Editing a minibinder against a LysR family regulator

The target is a LysR family transcriptional regulator from Enterobacteriaceae, and the sequence used here may be a single domain of it. The binding site combines several helices with a loop near the N-terminus, forming a largely hydrophobic surface bordered by charged residues.

Target sequence: MSAQDRQTLSLPSLRNLQAFIAVANALSIHQAAEQLNVTPSAVSHQIASLESWMGKKLFIRSGKGVQLTPTGEKYLREVSAAMSAIGRATDQIVKEKDNAVLRVHSSPTFGSSCL

Starting binder, 63 residues: MKTKEEITAEFSRRWLRLVADRAIELLRSGEAKTTSEAFDIIDREAPERFEGLRRAREAALNA

Predicted starting complex, target first:
Amino acid sequence: MSAQDRQTLSLPSLRNLQAFIAVANALSIHQAAEQLNVTPSAVSHQIASLESWMGKKLFIRSGKGVQLTPTGEKYLREVSAAMSAIGRATDQIVKEKDNAVLRVHSSPTFGSSCL
Amino acid sequence: MKTKEEITAEFSRRWLRLVADRAIELLRSGEAKTTSEAFDIIDREAPERFEGLRRAREAALNA
Repeated sequence: MSAQDRQTLSLPSLRNLQAFIAVANALSIHQAAEQLNVTPSAVSHQIASLESWMGKKLFIRSGKGVQLTPTGEKYLREVSAAMSAIGRATDQIVKEKDNAVLRVHSSPTFGSSCL
Repeated sequence: MKTKEEITAEFSRRWLRLVADRAIELLRSGEAKTTSEAFDIIDREAPERFEGLRRAREAALNA
């Protein structure tokens, strides 16, 4: 009776994305775990789950750290664009209402669009 | 034959776009005060809201 047979009928969790971003920035599972206030084992599990979902490795273990694969670099750009779009919208909402909710620091405008 | 990785990557991009759009809606309406709150709401909504995307991904993987 294996969890693998039930794996991932749903889409990736947002916590897996947050772990991915932290590891991509630090290139260290330990440092990412410190920033996220979780164990390195939890971060490793979250990354492995995302890689299993994608069907490709996003990181390669190298010595005591990690490096992004070409797939991981591409995915990082896509994830970062989505997060920046949220940040830009948050900044615009604050400017429009001149009072607000918790804000994220402003980001440059990305040229994201749907096609 | 397309690989499962290629199909999943395509659907992951579609999912990312939908998540970002929904998070912005929640922040704009005031239902969420932070991105973290918006993500919690989206995770709760996911079974219903993303059912169509999930079914489309399953169909593509089974073709």

The binder lays two helices across this site. All structures and outcomes here are computed rather than measured, and changes in binding reflect how a structure prediction model rates each variant's interface. Each variant is built from and compared with the current lead, initially the starting binder. Edited residues always belong to the binder.

1. What happens with Trp15 to Met and Arg17 to Ile, both in helix 1? Result: The variant ranks far worse and is dropped. Trp15 rests against target Leu11, Pro12, Leu14 and Leu17, while Arg17 has no consistent partner. After the edits, the model cannot place the binder reliably. Losing the broad aromatic ring is a plausible cause, but the two edits are not separated.

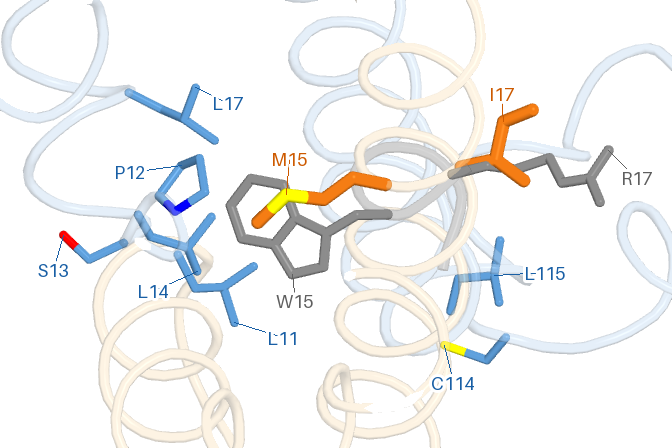
Trp15 to Met and Arg17 to Ile with target Leu11, Pro12, Leu14 and Leu17, showing old side chains in gray, new ones in orange and target residues in blue. Throughout, dashed lines are the polar contacts of just the one model drawn; the discussion ignores those that don't recur across predictions.

2. How does Thr35 to Val, in helix 2, fare? Result: Predicted affinity is about the same, and the edit is not kept. Threonine only grazes target Ile86, whereas valine, with a methyl in place of the hydroxyl, settles against it. The closer hydrophobic contact brings no clear benefit here.

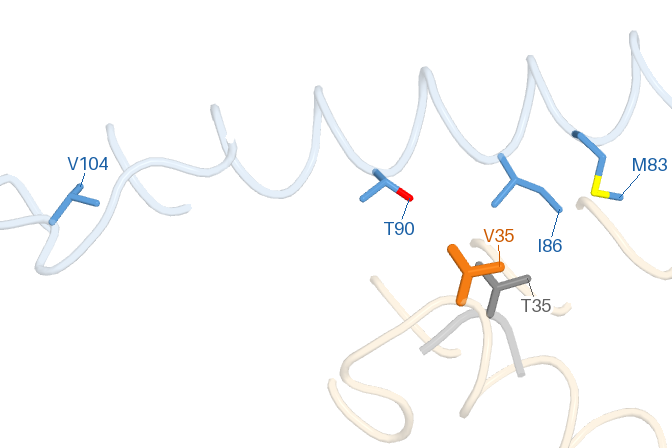
Thr35 to Val, with target Met83, Ile86 and Thr90.

3. What comes of Thr8 to Asn in helix 1 with Ser36 to Gln in helix 2? Result: The variant ranks better and becomes the current lead. Thr8 lies against target Trp53 and Met54, while Asn8 hydrogen bonds to the backbone of that tryptophan. Ser36 has no stable contact, but the longer Gln36 reaches target Gln18 for a hydrogen bond. Binder Thr35 also closes in on target Ile86. Either new amide, or both, could account for the gain.

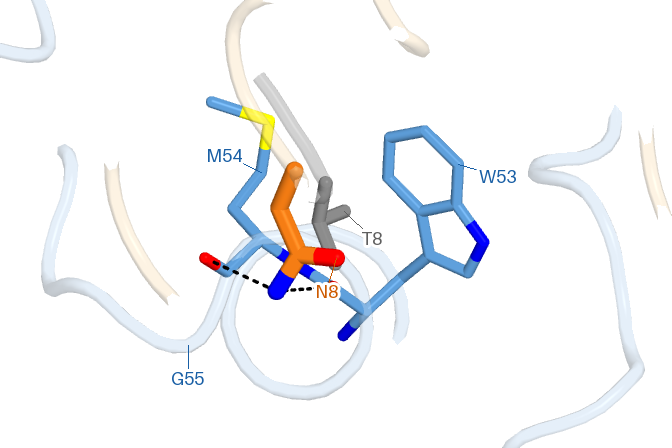
Thr8 to Asn, with target Trp53, Met54 and Gly55.

4. What is the effect of Trp15 to Tyr with Thr35 to Val? Result: Predicted affinity increases, and both edits are carried forward. Tyr15 touches less of the target than tryptophan does, but adds a hydrogen bond to the backbone of target Pro12. Position 35 stays against target Ile86. Elsewhere, binder Asp43 gains contact with target Ser13, while binder Ser12 and Leu16 lose target Tyr75. Since Val35 alone was neutral on the starting binder, tyrosine is the likelier contributor, though the edits may act together.

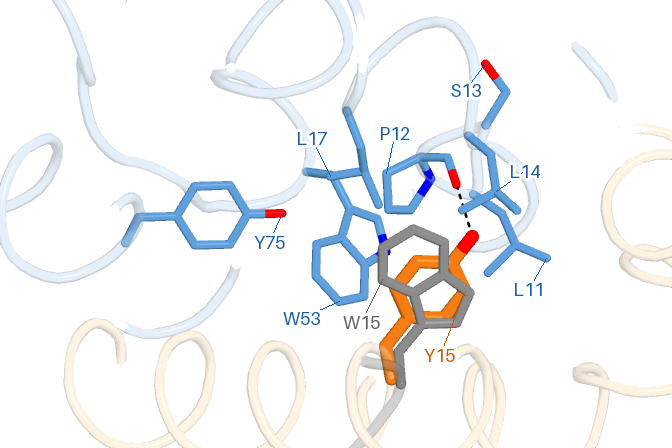
Trp15 to Tyr, with target Leu11, Pro12, Ser13, Leu14 and Leu17.

5. How do Gln36 to Asp and Arg57 to Tyr, both in helix 2, perform? Result: The pair ranks far worse and is set aside. The shorter Asp36 loses the hydrogen bond to target Gln18. Tyr57 replaces arginine's bond to the backbone of target Trp53 with a different hydrogen bond to that residue, and also meets target Ser10 and Leu11. The binder shifts, and its Tyr15 loses hold of target Pro12. The new contacts apparently do not make up for these losses.

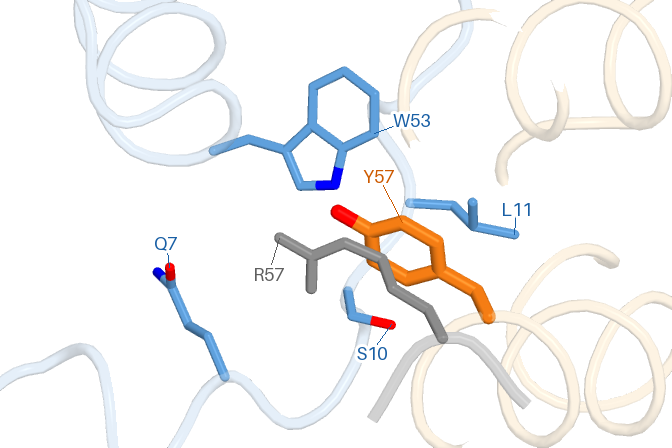
Arg57 to Tyr, with target Ser10, Leu11 and Trp53.

6. What follows from Tyr15 to Ser with Arg57 to Phe? Result: Predicted affinity decreases sharply, so the current lead stands. No dependable binding arrangement emerges. Serine is probably too short to reproduce tyrosine's contacts with target Pro12, and a phenylalanine side chain cannot make arginine's hydrogen bond to the backbone of target Trp53. Either loss could matter.

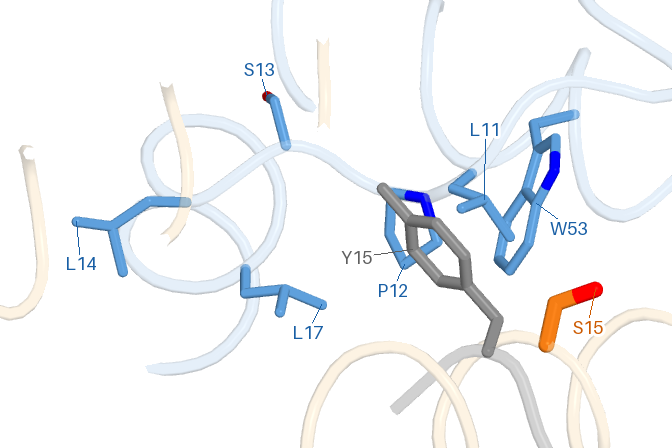
Tyr15 to Ser, with target Leu11, Pro12 and Leu14.

7. What does Ala46 to Tyr, in helix 2, do? Result: It ranks far worse and is not kept. Ala46 has no regular target contact. Tyrosine leans on target Leu11 and bonds to its backbone, but binder Asp43 loses its contacts with target Ser13 and Leu14, including a backbone hydrogen bond. The large ring seems to gain one attachment to the loop at the cost of a more useful one.

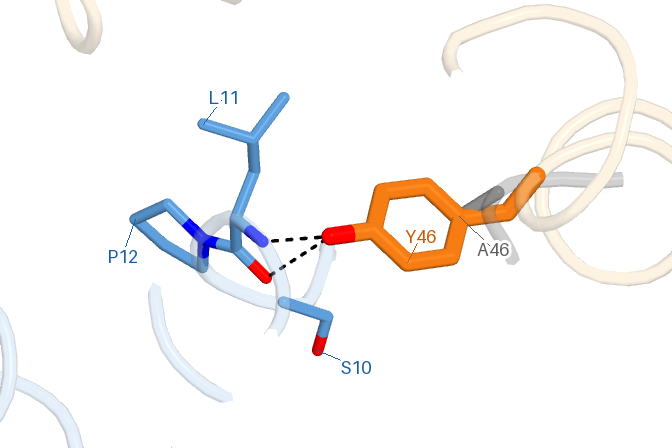
Ala46 to Tyr, with target Ser10, Leu11 and Pro12.

8. What about Ala23 to Arg and Arg28 to Tyr, in helix 1? Result: The variant ranks far worse, and both edits are dropped. In the current lead, Ala23 fits against target Ile86, while Arg28 lies on target Ile93 and forms a salt bridge with target Glu96. The variant's placement is uncertain. Crowding a long, charged side chain against Ile86 and removing the salt bridge are both possible causes.

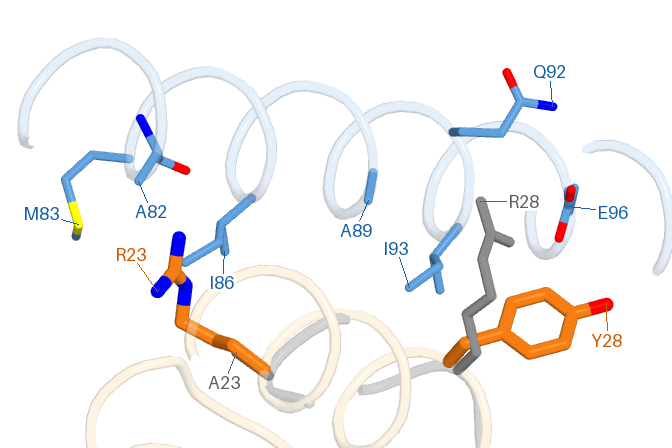
Ala23 to Arg and Arg28 to Tyr, overlaid on the current lead's pose, with target Ile86, Ile93 and Glu96.

9. How does the binder respond to Asp43 to Tyr, in helix 2? Result: Predicted affinity decreases steeply, and Asp43 stays. Aspartate touches target Ser13 and Leu14 and hydrogen bonds to the Leu14 backbone. With tyrosine, the model finds no convincing complex. A compact carboxylate suits an exposed backbone amide at the start of a helix, a role that a bulky ring probably cannot fill.

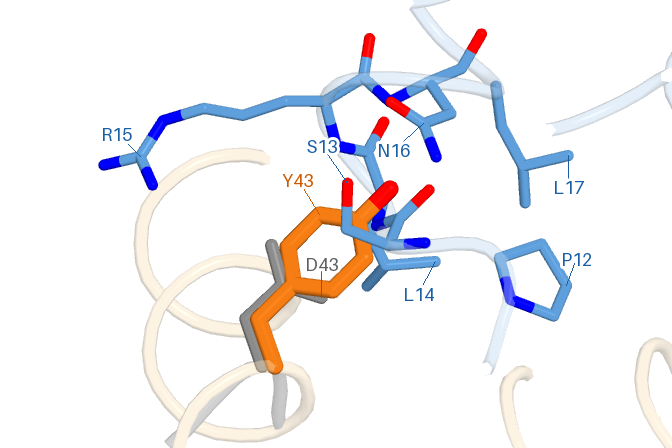
Asp43 to Tyr, overlaid on the current lead's pose, with target Ser13, Leu14 and Arg15.

10. Where does Ala20 to Phe in helix 1, paired with Val35 to Ser, rank? Result: It ranks worse, leaving the current lead in place. Both original residues touch target Ile86. Phe20 spreads over target Ala85, Ile86 and Ala89, while Ser35 meets target Thr90 instead. Binder Arg13 and Leu16 lose their packing against target Glu78, and Leu16 trades target Val79 for Ala82. This suggests that helix 1 sits less favorably.

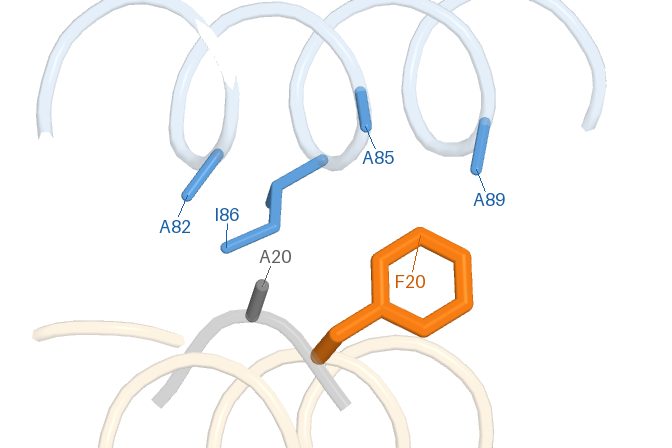
Ala20 to Phe, with target Ala82, Ala85, Ile86 and Ala89.

11. What happens with Arg54 to Gly, in helix 2? Result: Predicted affinity decreases, and the edit is discarded. Arginine lies against target Leu9, whereas glycine only brushes target Ser10. Binder Asp43 also loses target Ser13. The cost may come from lost packing, from glycine's tendency to loosen helices, or from both.

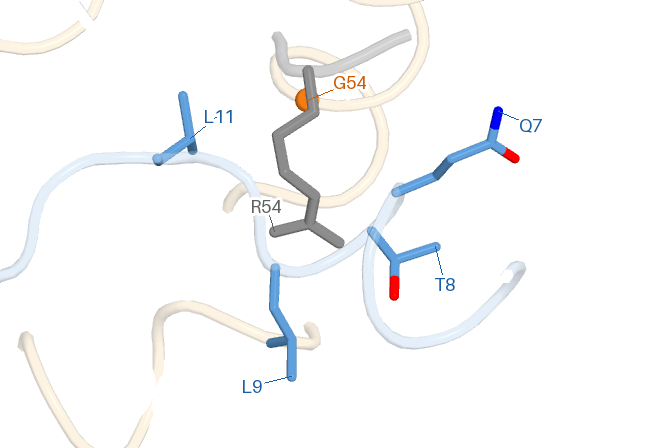
Arg54 to Gly, with target Leu9 and Leu11.

12. How does Asn8 to Leu fare alongside Ala46 to Leu? Result: The combination ranks far worse and is not adopted. Leu8 still touches target Met54 but cannot make the backbone hydrogen bond that Asn8 forms with it in the current lead. Leu46 merely skims target Leu11, Pro12 and Ser13. Although binder Leu16 regains target Leu17 and Tyr75, the missing bond or the added bulk beside the loop may outweigh that.

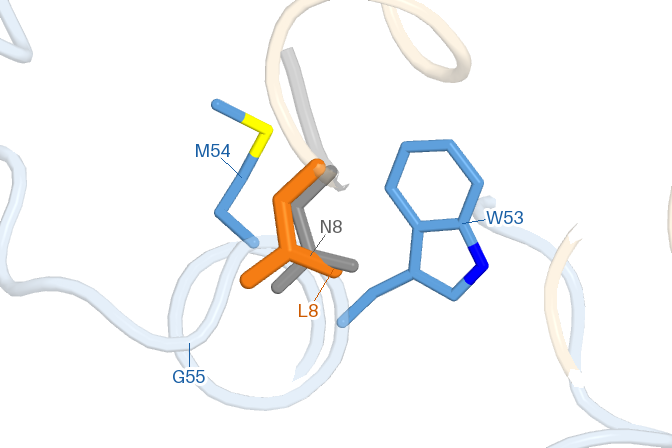
Asn8 to Leu, with target Trp53, Met54 and Gly55.

13. What comes of Tyr15 to Trp with Asp43 to Glu? Result: The variant ranks worse, and neither edit is kept. Tryptophan covers more of the target but lacks the bond to the backbone of target Pro12. Glu43 keeps the bond to target Leu14 while losing target Ser13. Binder Asn8 and Arg57 also lose their bonds to the target backbone. Broader packing seems a poor trade for these hydrogen bonds, though neither edit can be singled out.

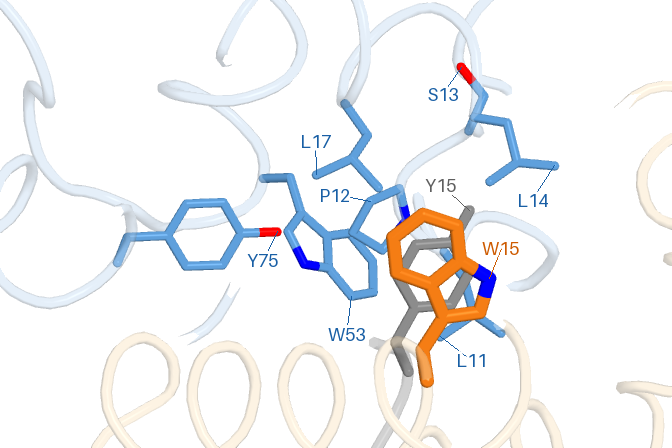
Tyr15 to Trp, with target Leu11, Pro12, Ser13, Leu14 and Leu17.

14. What does Ala20 to Phe do by itself? Result: Predicted affinity decreases greatly, so alanine remains. Ala20 sits against target Ile86, and with phenylalanine the binder has no reliable placement. The ring may be too large for the space. The milder loss in variant 10 hints that the smaller Ser35 helps accommodate it.

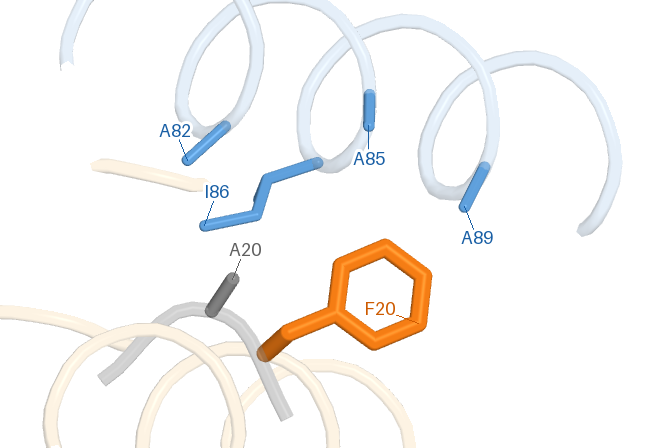
Ala20 to Phe, with target Ala82, Ala85, Ile86 and Ala89.

15. What is the effect of Leu53 to Phe, in helix 2? Result: This variant ranks better and takes over as the current lead. Binder Leu53 touches target Leu11 in the starting design but no longer does so consistently by this stage. Phe53 restores that contact, probably because its larger hydrophobic side chain spans the gap.

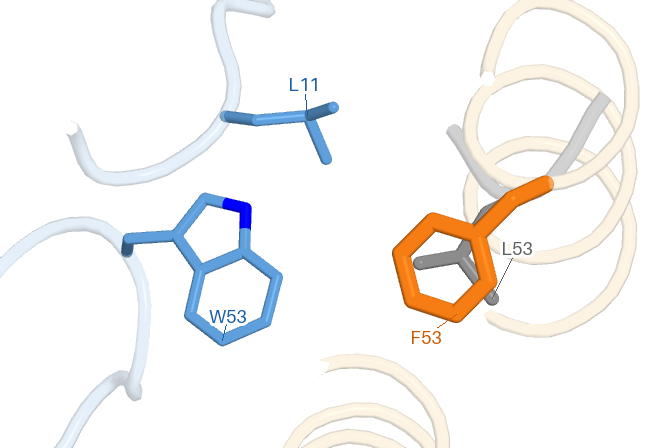
Leu53 to Phe, with target Leu11 and Trp53.

16. How do Arg28 to Glu in helix 1 and Glu58 to Asp in helix 2 perform? Result: They rank far worse and are left out. Glu28 scarcely reaches target Ile93, and reversing the charge removes the salt bridge to target Glu96. The shorter Asp58 loses glutamate's contact with target Leu9. Both edits give up contacts, so either may be responsible.

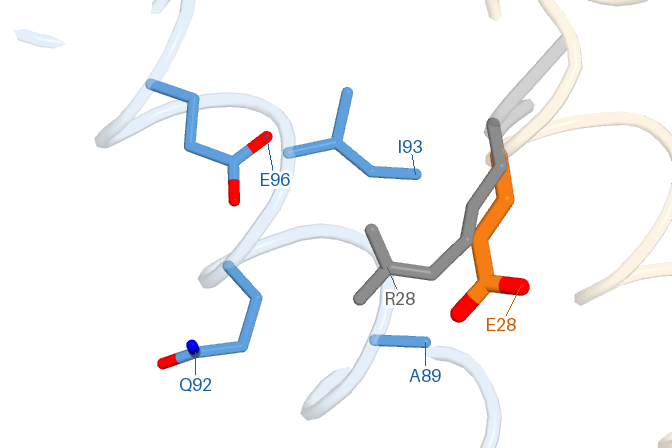
Arg28 to Glu, with target Gln92, Ile93 and Glu96.

17. What follows from Arg57 to Phe alone? Result: Predicted affinity decreases, and arginine is retained. Phenylalanine touches target Leu9 and Trp53 but gives up the hydrogen bond to the Trp53 backbone. Binder Arg54 and Glu58 gain contacts around target Leu9 without offsetting the loss. This suggests that arginine's polar tip matters beyond its packing.

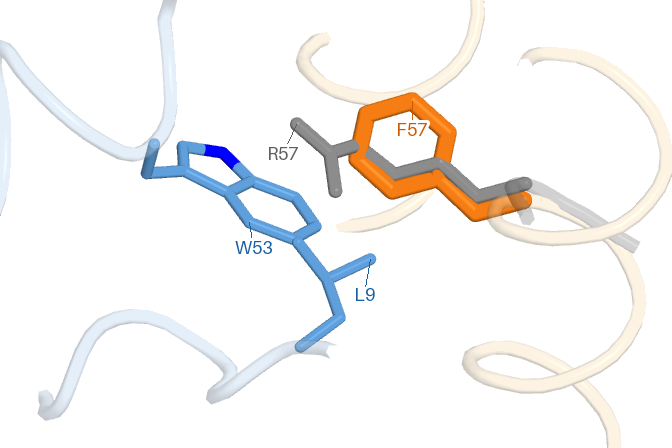
Arg57 to Phe, with target Leu9 and Trp53.

18. What about Arg57 to Phe together with Glu58 to Trp? Result: The pair ranks far worse, and the current lead is unchanged. Phe57 again meets target Trp53 without the backbone bond, while Trp58 touches target Leu9 as glutamate does. Comparison with variant 17 suggests that tryptophan adds a penalty, which the contacts do not explain.

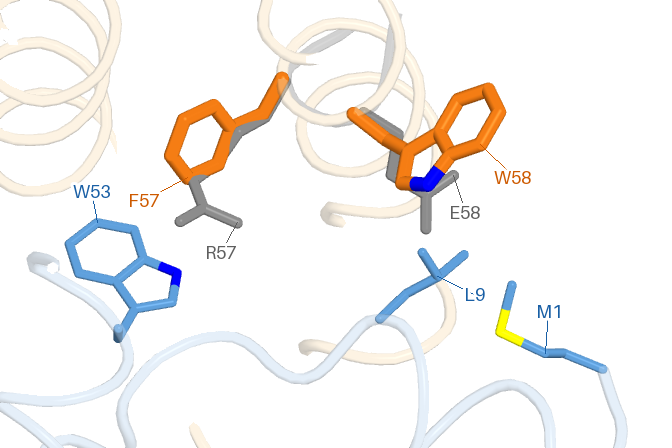
Arg57 to Phe and Glu58 to Trp, with target Leu9 and Trp53.

The best design overall is variant 15, which ranks far better than the starting binder and has a confidently predicted interface. It carries Thr8 to Asn, Trp15 to Tyr, Thr35 to Val, Ser36 to Gln and Leu53 to Phe.

Final binder: MKTKEEINAEFSRRYLRLVADRAIELLRSGEAKTVQEAFDIIDREAPERFEGFRRAREAALNA

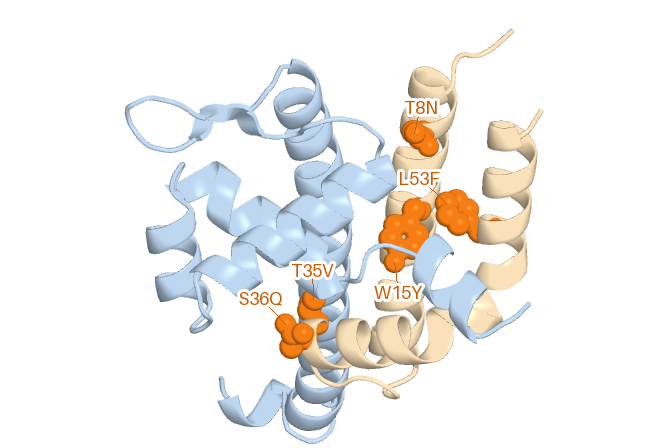
The whole final complex, with the target in pale blue, the binder in pale orange and side chains that differ from the start as orange spheres.

What does this target want from a binder? The predictions favor a closely fitted hydrophobic center. Binder Phe50 and Phe53 cover target Leu11, and binder Val19, Phe39 and Ile42 meet target Leu14. Binder Ala20, Ala23, Ile24, Val35 and Phe39 surround target Ile86. Several of these were never edited, so their roles rest on modelled contacts alone. Single edits support an aromatic ring at binder position 53 and a small side chain at 20.

Around that center, the predictions favor side chains that hydrogen bond to the target backbone: binder Asn8 with target Met54, Tyr15 with target Pro12, Asp43 with target Leu14, and Arg57 with target Trp53. The best design also pairs binder Gln36 with target Gln18 and has salt bridges from binder Glu5, Arg28 and Asp40 to target Lys56, Glu96 and Arg15, respectively.

They disfavor bulky side chains at binder positions 20, 43 and 46, glycine at 54, and aromatic replacements for Arg57. Replacing Asn8, Tyr15, Arg28, Gln36 or Glu58 also looks risky, though that evidence comes from paired edits. Extra contacts are no guarantee of higher predicted affinity, especially when they displace a hydrogen bond to the target backbone.